Substitutions in a nanobody directed at TsaE

The target is the tRNA threonylcarbamoyladenosine biosynthesis protein TsaE from Pseudomonadota, and the binder is a nanobody. All structures and binding outcomes here come from computation, and none has been measured.

Target sequence: MSESLTINTNNLSDFKHTVELIATACSASVRIIFLSGELGAGKTEFARSWLRQRGIQGQIKSPSFSMVESYLDHDGQAIHHMDLYRINAVSEIRCLGLEDYIDDQLIIEWANKGIAELITCDLSITITPRGSDGRTLHLESKNNAVIEEIRNTLHHRSA

Starting nanobody: EVQLQASGGGLVQAGGSLRLSCAASRSIESFSAVGWYRQAPGKQRELVASILRLGGTIYPDSVKGRFAISRDNAENTVYLQMNSLKPEDTAVYYCNTVDDDDNEFWGQGTQVTVSS

Backbone model:
Amino acid sequence: MSESLTINTNNLSDFKHTVELIATACSASVRIIFLSGELGAGKTEFARSWLRQRGIQGQIKSPSFSMVESYLDHDGQAIHHMDLYRINAVSEIRCLGLEDYIDDQLIIEWANKGIAELITCDLSITITPRGSDGRTLHLESKNNAVIEEIRNTLHHRSA
Amino acid sequence: EVQLQASGGGLVQAGGSLRLSCAASRSIESFSAVGWYRQAPGKQRELVASILRLGGTIYPDSVKGRFAISRDNAENTVYLQMNSLKPEDTAVYYCNTVDDDDNEFWGQGTQVTVSS
């Protein structure tokens, strides 16, 4: 049984801070992250804020054309940011060489393109608009401990 | 020391609404988070709503769409609007604050009873 959590944010600054707290709450065991939402919902900004929390500095490029951009965090662990927007078939995902990335951290935009047939996520996040500047994040995980730690971190460590 | 005074509980029919209030003895802007927990007999205390310093809000799915947390910084008061109440919402409700040093403060509970 998966557990879920709804988080409402009011503007971009609030969104970025919230993502940093979510990333803080997630241990190394949260490796594979699926991001869903309409074009412009905030999936790329989620990924950027997560990468910043992990210590990535400098330019963070959108992977929309390259499909994968890779980084090393402050501990030397690899993080791969994938964007499957241009994928039309599951076989194309296999052509990306998924086996090269599967043991590292993966942040995957447009995961509804069939990657769930190949791998299971540890955390799924759906981002939807809220008012003019806000966003709602709906978080789901099969591991209830992941959701509990995020909830506790947000309530206790939001400063 | 922080004093938190919760009020607004009572008996209500299923489908009804209640508004809980929590008045704080100091500025609620000084806390990183303010929230409401509930505890039914024989159950563990659970978070049902949180509002963060920057205004973001957090709800478990069990109350999503039915409960709304808000605050009035000028009155040092946090509210929980509870709509579409169900017998399963019957519990003692507690307000809670967390400061920047991760210290928690708890108010006295207020009983909410939802009859079928």
């Amino acid at each position: 049984m998966s557990e879920s959590l709804t988080i409402n944010t009011n503007n971009l600054s609030d969104f970025k801070h919230t993502v940093e707290l979510i990333a803080t709450a997630c241990s190394a065991s949260v490796r594979i992250i699926f991001l869903s939402g309409e074009l412009g919902a905030g999936k790329t900004e989620f990924a950027r804020s997560w990468l910043r929390q992990r210590g990535i500095q400098g330019q963070i490029k959108s992977p929309s054309f390259s499909m994968v951009e890779s980084y090393l965090d402050h501990d030397g662990q690899a993080i791969h940011h994938m964007d499957l927007y241009r994928i039309n078939a599951v076989s194309e995902i296999r052509c990306l060489g998924l086996e090269d990335y599967i043991d590292d951290q993966l942040i995957i935009e447009w995961a509804n393109k069939g990657i769930a047939e190949l791998i299971t996520c540890d955390l799924s996040i759906t981002i939807t608009p809220r008012g003019s500047d806000g966003r709602t994040l709906h978080l789901e995980s099969k591991n209830n401990a992941v959701i509990e730690e995020i909830r506790n971190t947000l309530h206790h460590r939001s400063a | 020391e922080v004093q938190l005074q919760a009020s607004g509980g009572g008996l209500v029919q299923a489908g009804g609404s209640l508004r809980l209030s929590c008045a704080a003895s100091r500025s609620i802007e000084s806390f990183s988070a303010v929230g409401w927990y509930r505890q039914a007999p024989g159950k563990q205390r659970e978070l049902v709503a949180s509002i963060l310093r920057l205004g973001g809000t957090i709800y478990p799915d069990s109350v999503k769409g039915r409960f709304a947390i808000s605050r009035d910084n000028a009155e040092n008061t946090v509210y929980l609007q509870m709509n579409s109440l169900k017998p399963e919402d019957t519990a003692v409700y507690y307000c809670n604050t967390v400061d920047d040093d991760d210290n928690e403060f708890w108010g006295q509970g207020t009983q909410v009873t939802v009859s079928s």

Numbering runs sequentially along each chain, without an antibody scheme. In the starting model, the binder's CDR2 lies along a target strand, with Thr57 and Tyr59 pairing backbone to backbone with the target's Asn8 and Thr6. Binder Ile58 rests against target Leu5 and Leu154. The target's His155, near the end of a helix, is surrounded by the binder's Ala33, Tyr37, Leu47, Ser50 and Asn96. CDR3 meets the neighboring His156, and CDR1 reaches the target's tail at Ser158 and Ala159.

Each candidate is made from, and compared with, the best design so far, called the template. Substitutions always refer to the binder.

Candidate 1. After E104Q, predicted affinity for the target is lower. Glu104 in CDR3 lies against the target's His156, and glutamine keeps its size while removing its charge. An acid may suit the histidine better, but the variant has no dependable pose in which to check this. The template is unchanged.

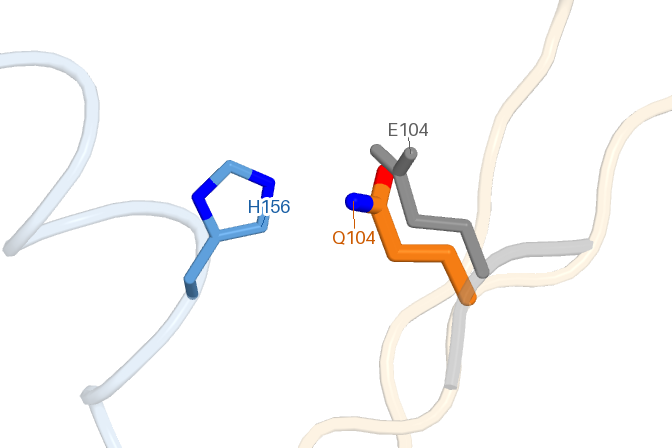
E104Q beside the target's His156, with the old side chain in gray, the new one in orange and target residues in blue. These views use one predicted model apiece and draw its polar contacts as dashes; the text counts only contacts that most of the models share.

Candidate 2. Taken together, L52P + Y59H appear in the model to disfavor binding strongly. In CDR2, Leu52 touches the target's Ser158 and Tyr59 pairs with the backbone of Thr6. The variant cannot be placed with confidence. Proline removes a backbone NH and could distort the loop, though the effects of the two substitutions cannot be separated. Both are dropped.

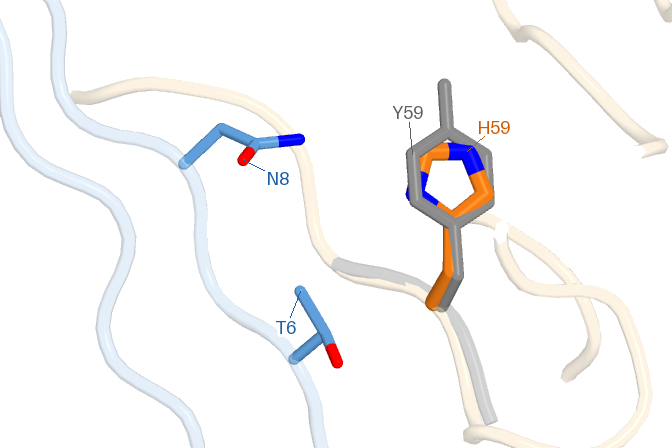
Y59H with the target's Thr6 and Asn8.

Candidate 3. The computed binding outlook for A33G + T57E is positive. In CDR1, Ala33 leans on the target's His155, whereas Gly33 hydrogen-bonds to it backbone to backbone. In CDR2, Glu57 keeps the backbone pairing with target Asn8 and trades threonine's additional hydrogen bond there for a salt bridge with target Arg130. Binder Ser32 and Arg53 gain hydrogen bonds to His156 and Ser158, respectively, and Leu52 reaches Leu154, while Leu47 leaves His155. Either substitution could contribute, and the pair becomes the template.

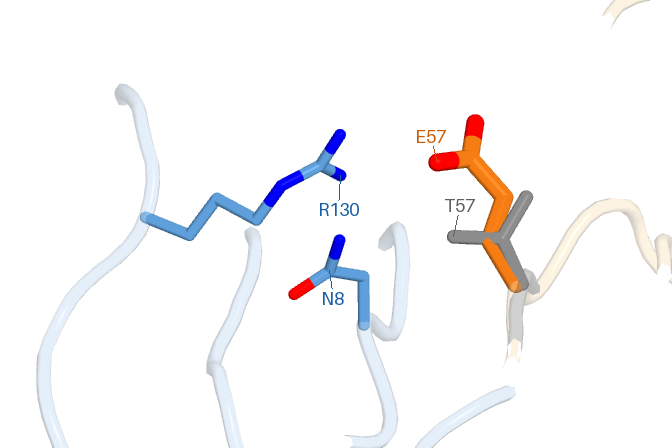
T57E with the target's Asn8 and Arg130.

Candidate 4. The model estimates that E57A greatly diminishes binding. Alanine could still pair through its backbone with the target's Asn8, but it has neither the reach nor the charge to engage Arg130. No reliable pose emerges, which suggests that the salt bridge matters to this template. Glu57 stays.

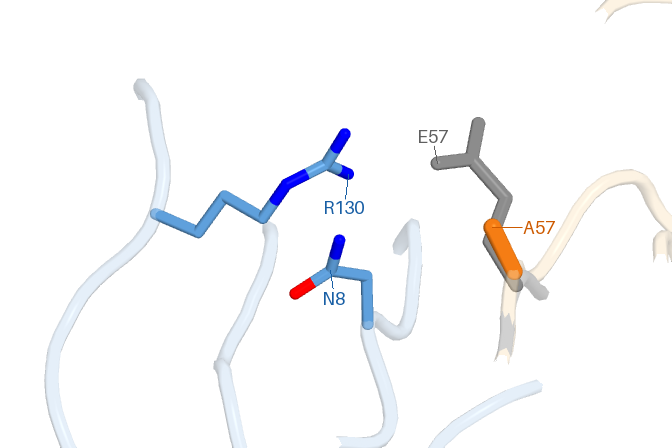
E57A, laid onto the template's pose, with the target's Asn8 and Arg130.

Candidate 5. A note on I58L: it weakens predicted affinity. Leucine in this CDR2 position keeps isoleucine's contacts with the target's Leu5 and Leu154 and adds Arg151. Binder Leu47 and Leu54 also pick up His155 and Asp14, respectively, while Asp61 loses a hydrogen bond to target His138. The contacts do not clearly explain the decline, although the beta-branched isoleucine may better support an extended backbone. Ile58 is retained.

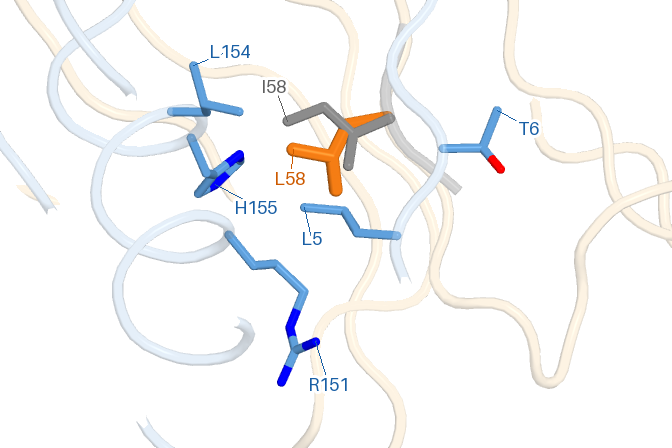
I58L among the target's Leu5, Thr6, Arg151, Leu154 and His155.

Candidate 6. After E57T, expected affinity is much lower. Restoring the original threonine removes the charge that pairs with the target's Arg130, and the pose becomes uncertain. Threonine is workable in the starting design, so the salt bridge is not a universal requirement, but alongside Gly33 the glutamate is clearly preferred. The template stands.

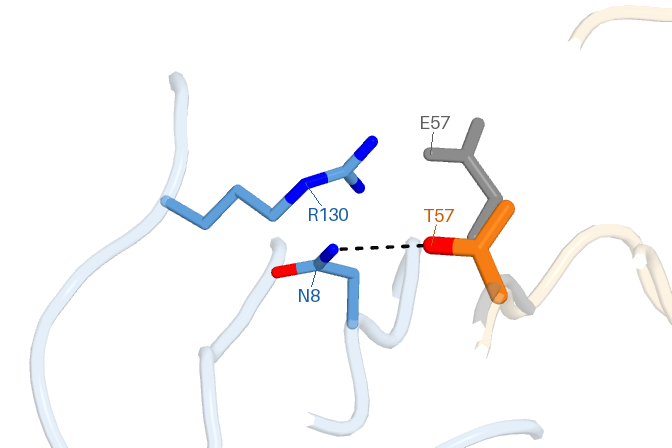
E57T with the target's Asn8 and Arg130.

Candidate 7. As a pair, S32R + R53L are predicted to disfavor binding heavily. In the template, Ser32 in CDR1 hydrogen-bonds to the target's His156 and Ser158, and Arg53 in CDR2 bonds through its backbone to Ser158 and touches Ala159. The variant finds no convincing placement. Arginine at 32 might crowd the tail or repel its Arg157, but the change at 53 could also be responsible. Neither is kept.

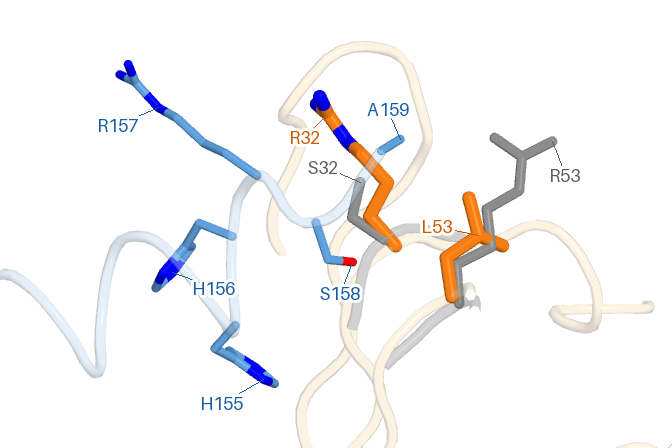
S32R + R53L by the target's final stretch, His155 to Ala159.

Candidate 8. For G35L, the modelled binding outlook is strongly negative. Gly35, at the end of CDR1, only grazes the target's His155, and the leucine variant yields no trustworthy pose. A bulky side chain here probably takes up room needed by the histidine or the binder residues around it. Gly35 remains.

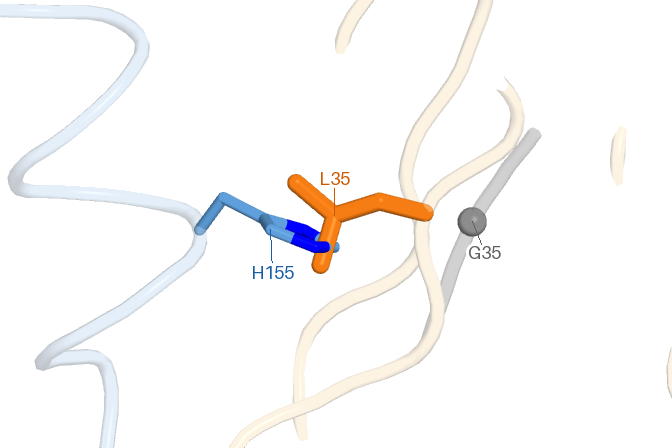
G35L, laid onto the template's pose, with the target's His155.

Candidate 9. The model estimates that E104Q, now on the Gly33 and Glu57 template, diminishes binding. Glutamine touches and hydrogen-bonds to the target's His156 just as glutamate does here. Binder Ser32 gains contact with Ala159, and Arg53 loses its backbone bond to Ser158. With the local contacts preserved and the same outcome in two backgrounds, the lost charge is a plausible cause. Glu104 is kept.

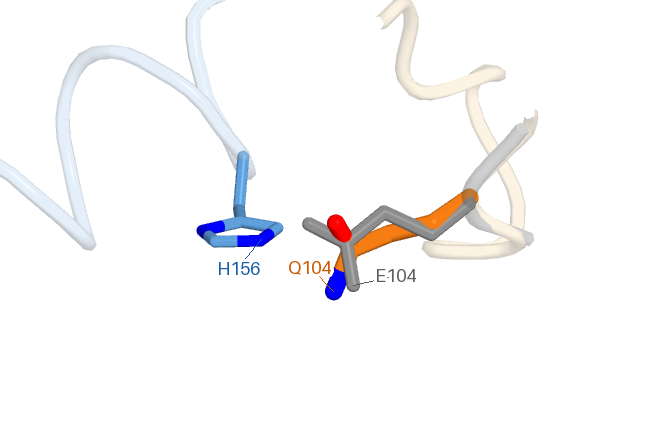
E104Q with the target's His156.

Candidate 10. A note on G55S + E57S: together they sharply weaken computed affinity. In CDR2, the backbone of Gly55 hydrogen-bonds to the target's Asn10, and Glu57 engages Asn8 and Arg130. The variant does not settle into a credible pose. Losing the glutamate could be enough, as in candidates 4 and 6, so this says little about serine at 55. The template is unchanged.

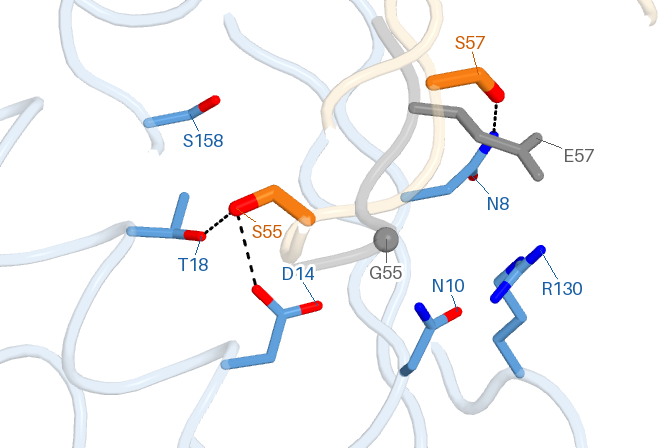
G55S + E57S with target residues including Asn8, Asn10, Asp14 and Arg130.

Candidate 11. After G56A, predicted affinity is much higher. Gly56 in CDR2 only brushes the target's Asn8, Asn10 and Asp14, whereas Ala56 makes a backbone hydrogen bond to Asp14. A methyl group cannot form that bond itself, so it probably helps by steadying the loop in a suitable shape. Binder Ser32 also settles against target residues Arg157 to Ala159, while Arg53 gives up its bond to Ser158. This candidate becomes the template.

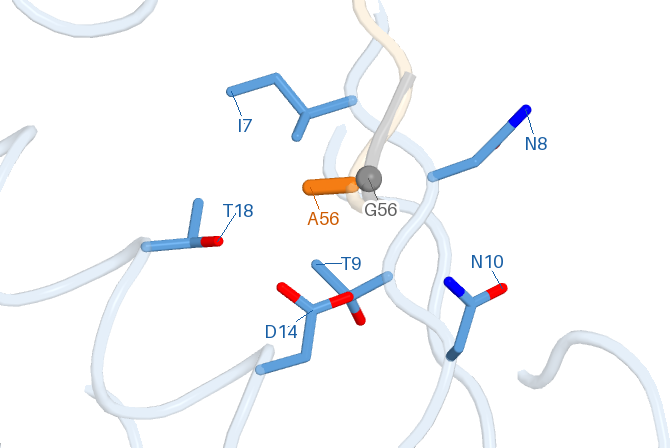
G56A with the target's Ile7 to Asn10, Asp14 and Thr18.

Candidate 12. Taken on its own, G33R appears in the model to disfavor binding severely. Gly33 sits close enough to the target's His155 for their backbones to hydrogen-bond. Arginine is probably too large for so close an approach, and the resulting pose is unreliable. The substitution is discarded.

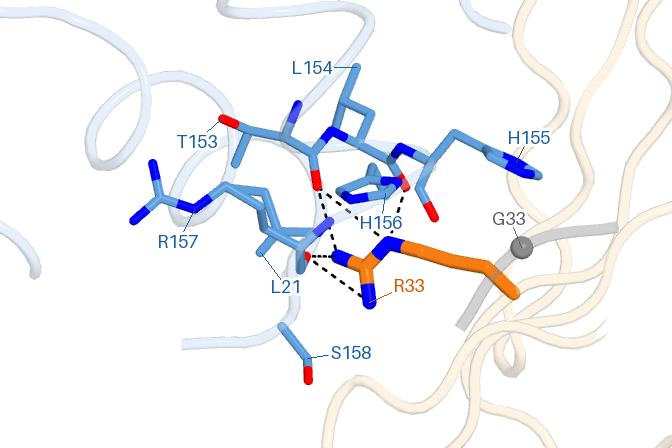
G33R with the target's Leu21 and Thr153 to Ser158.

Candidate 13. The predicted binding outlook for G33S + D102E is favorable. Where glycine offers only backbone, Ser33 nestles against the target's His155 and hydrogen-bonds to both its backbone and its side chain. In CDR3, Asp102 scarcely reaches target His156, but the longer Glu102 lies against Arg157. Binder Leu47 and Val98 gain contact with His155, and Asp100 with Ala159, while Ser32 loses its bond to His156 and some contact with the tail. Both substitutions look chemically sensible, though neither is tested alone, and both enter the template.

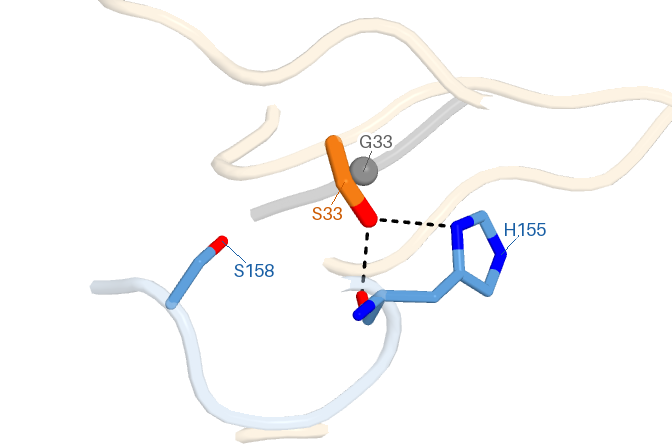
G33S with the target's His155 and Ser158.

Candidate 14. The model estimates that S32D + G35P greatly diminish binding. Ser32 has a backbone bond to the target's Ser158 and touches Ala159, whereas Asp32 has only a contact with Arg157. Pro35, like glycine, hardly meets target His155, yet binder Ser33 loses a hydrogen bond to that histidine, and Tyr37 and Ser50 no longer press against it. The pocket seems to loosen, and either substitution could be the cause. Both are dropped.

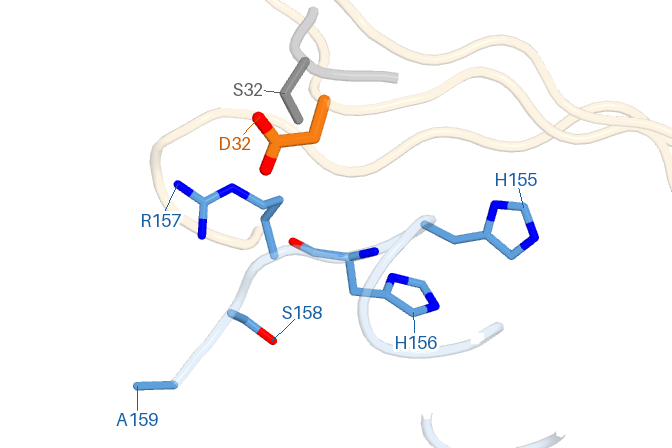
S32D beside the target's His155 to Ala159.

Candidate 15. A note on S32G: it lowers expected affinity. Glycine preserves the backbone bond to the target's Ser158 but loses contact with Ala159, as does binder Asp100. Binder Asp61 also has less contact with Ser4. Glu102 gains a salt bridge with target Arg157 and Leu54 reaches Asp14, without making up the difference. Serine may help seat the tail, and it stays.

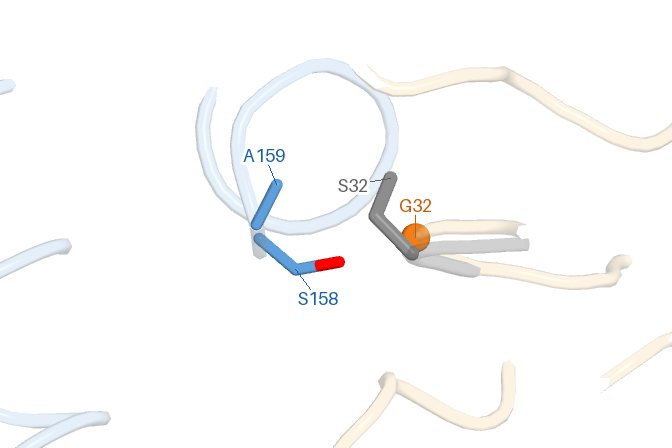
S32G with the target's Ser158 and Ala159.

Candidate 16. After S33A + A56G, computed affinity is lower. Ala33 still touches the target's His155 but lacks serine's hydrogen bonds, and Gly56 loses the backbone bond to target Asp14. Candidate 11 suggests that the change at 56 contributes, while the share of position 33 remains unresolved. The template is retained.

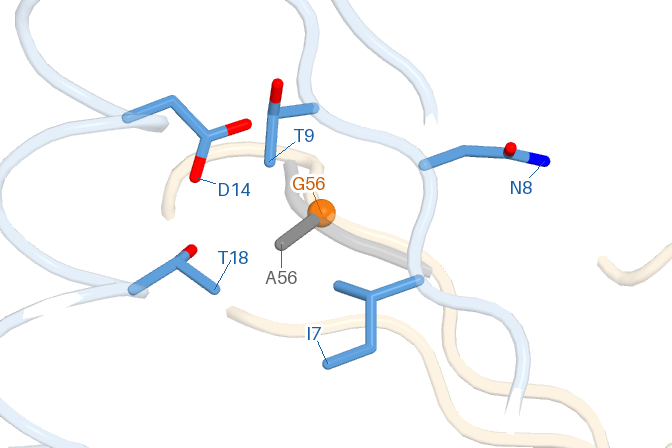
A56G with the target's Ile7, Asn8, Thr9, Asp14 and Thr18.

The best design overall is candidate 13, which carries A33S + G56A + T57E + D102E relative to the start. It is predicted to bind much better than the starting nanobody, and its interface is modelled with confidence.

Final nanobody: EVQLQASGGGLVQAGGSLRLSCAASRSIESFSSVGWYRQAPGKQRELVASILRLGAEIYPDSVKGRFAISRDNAENTVYLQMNSLKPEDTAVYYCNTVDDDENEFWGQGTQVTVSS

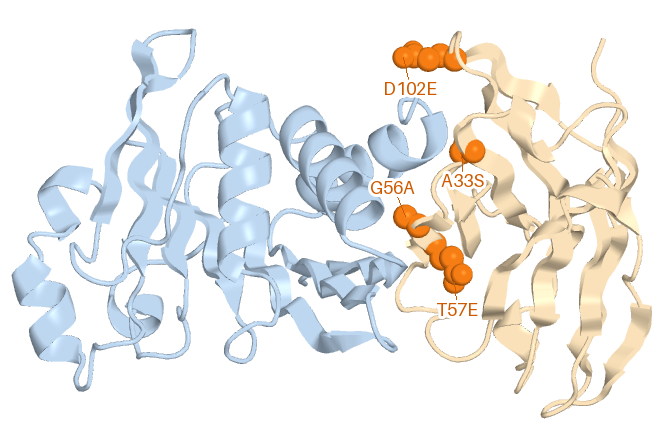
The final complex, with the target in pale blue, the binder in pale orange and the side chains that differ from the start as orange spheres.

For this target, the predictions favor a CDR2 that pairs with the strand at Thr6 and Asn8 through binder positions 59 and 57. Along that loop, they prefer alanine over glycine at 56, near target Asp14, glutamate at 57 to reach Arg130, and isoleucine over leucine at 58, against Leu5, Ile7 and Leu154.

They also favor a close, partly polar pocket for the target's His155, formed by binder Tyr37, Leu47, Ser50, Asn96 and Val98, with a small residue at 33 and glycine at 35. Ser33 and Glu102, the latter beside target Arg157, are supported only as a pair. Serine is preferred at 32, against the target's tail, and glutamate at 104, beside His156.

The changes to avoid, according to the models, are bulk at 33 or 35 and loss of the acid at 57 or 104. Proline at 35 or 52 and a charged residue at 32 are also suspect, though each appears only alongside another substitution.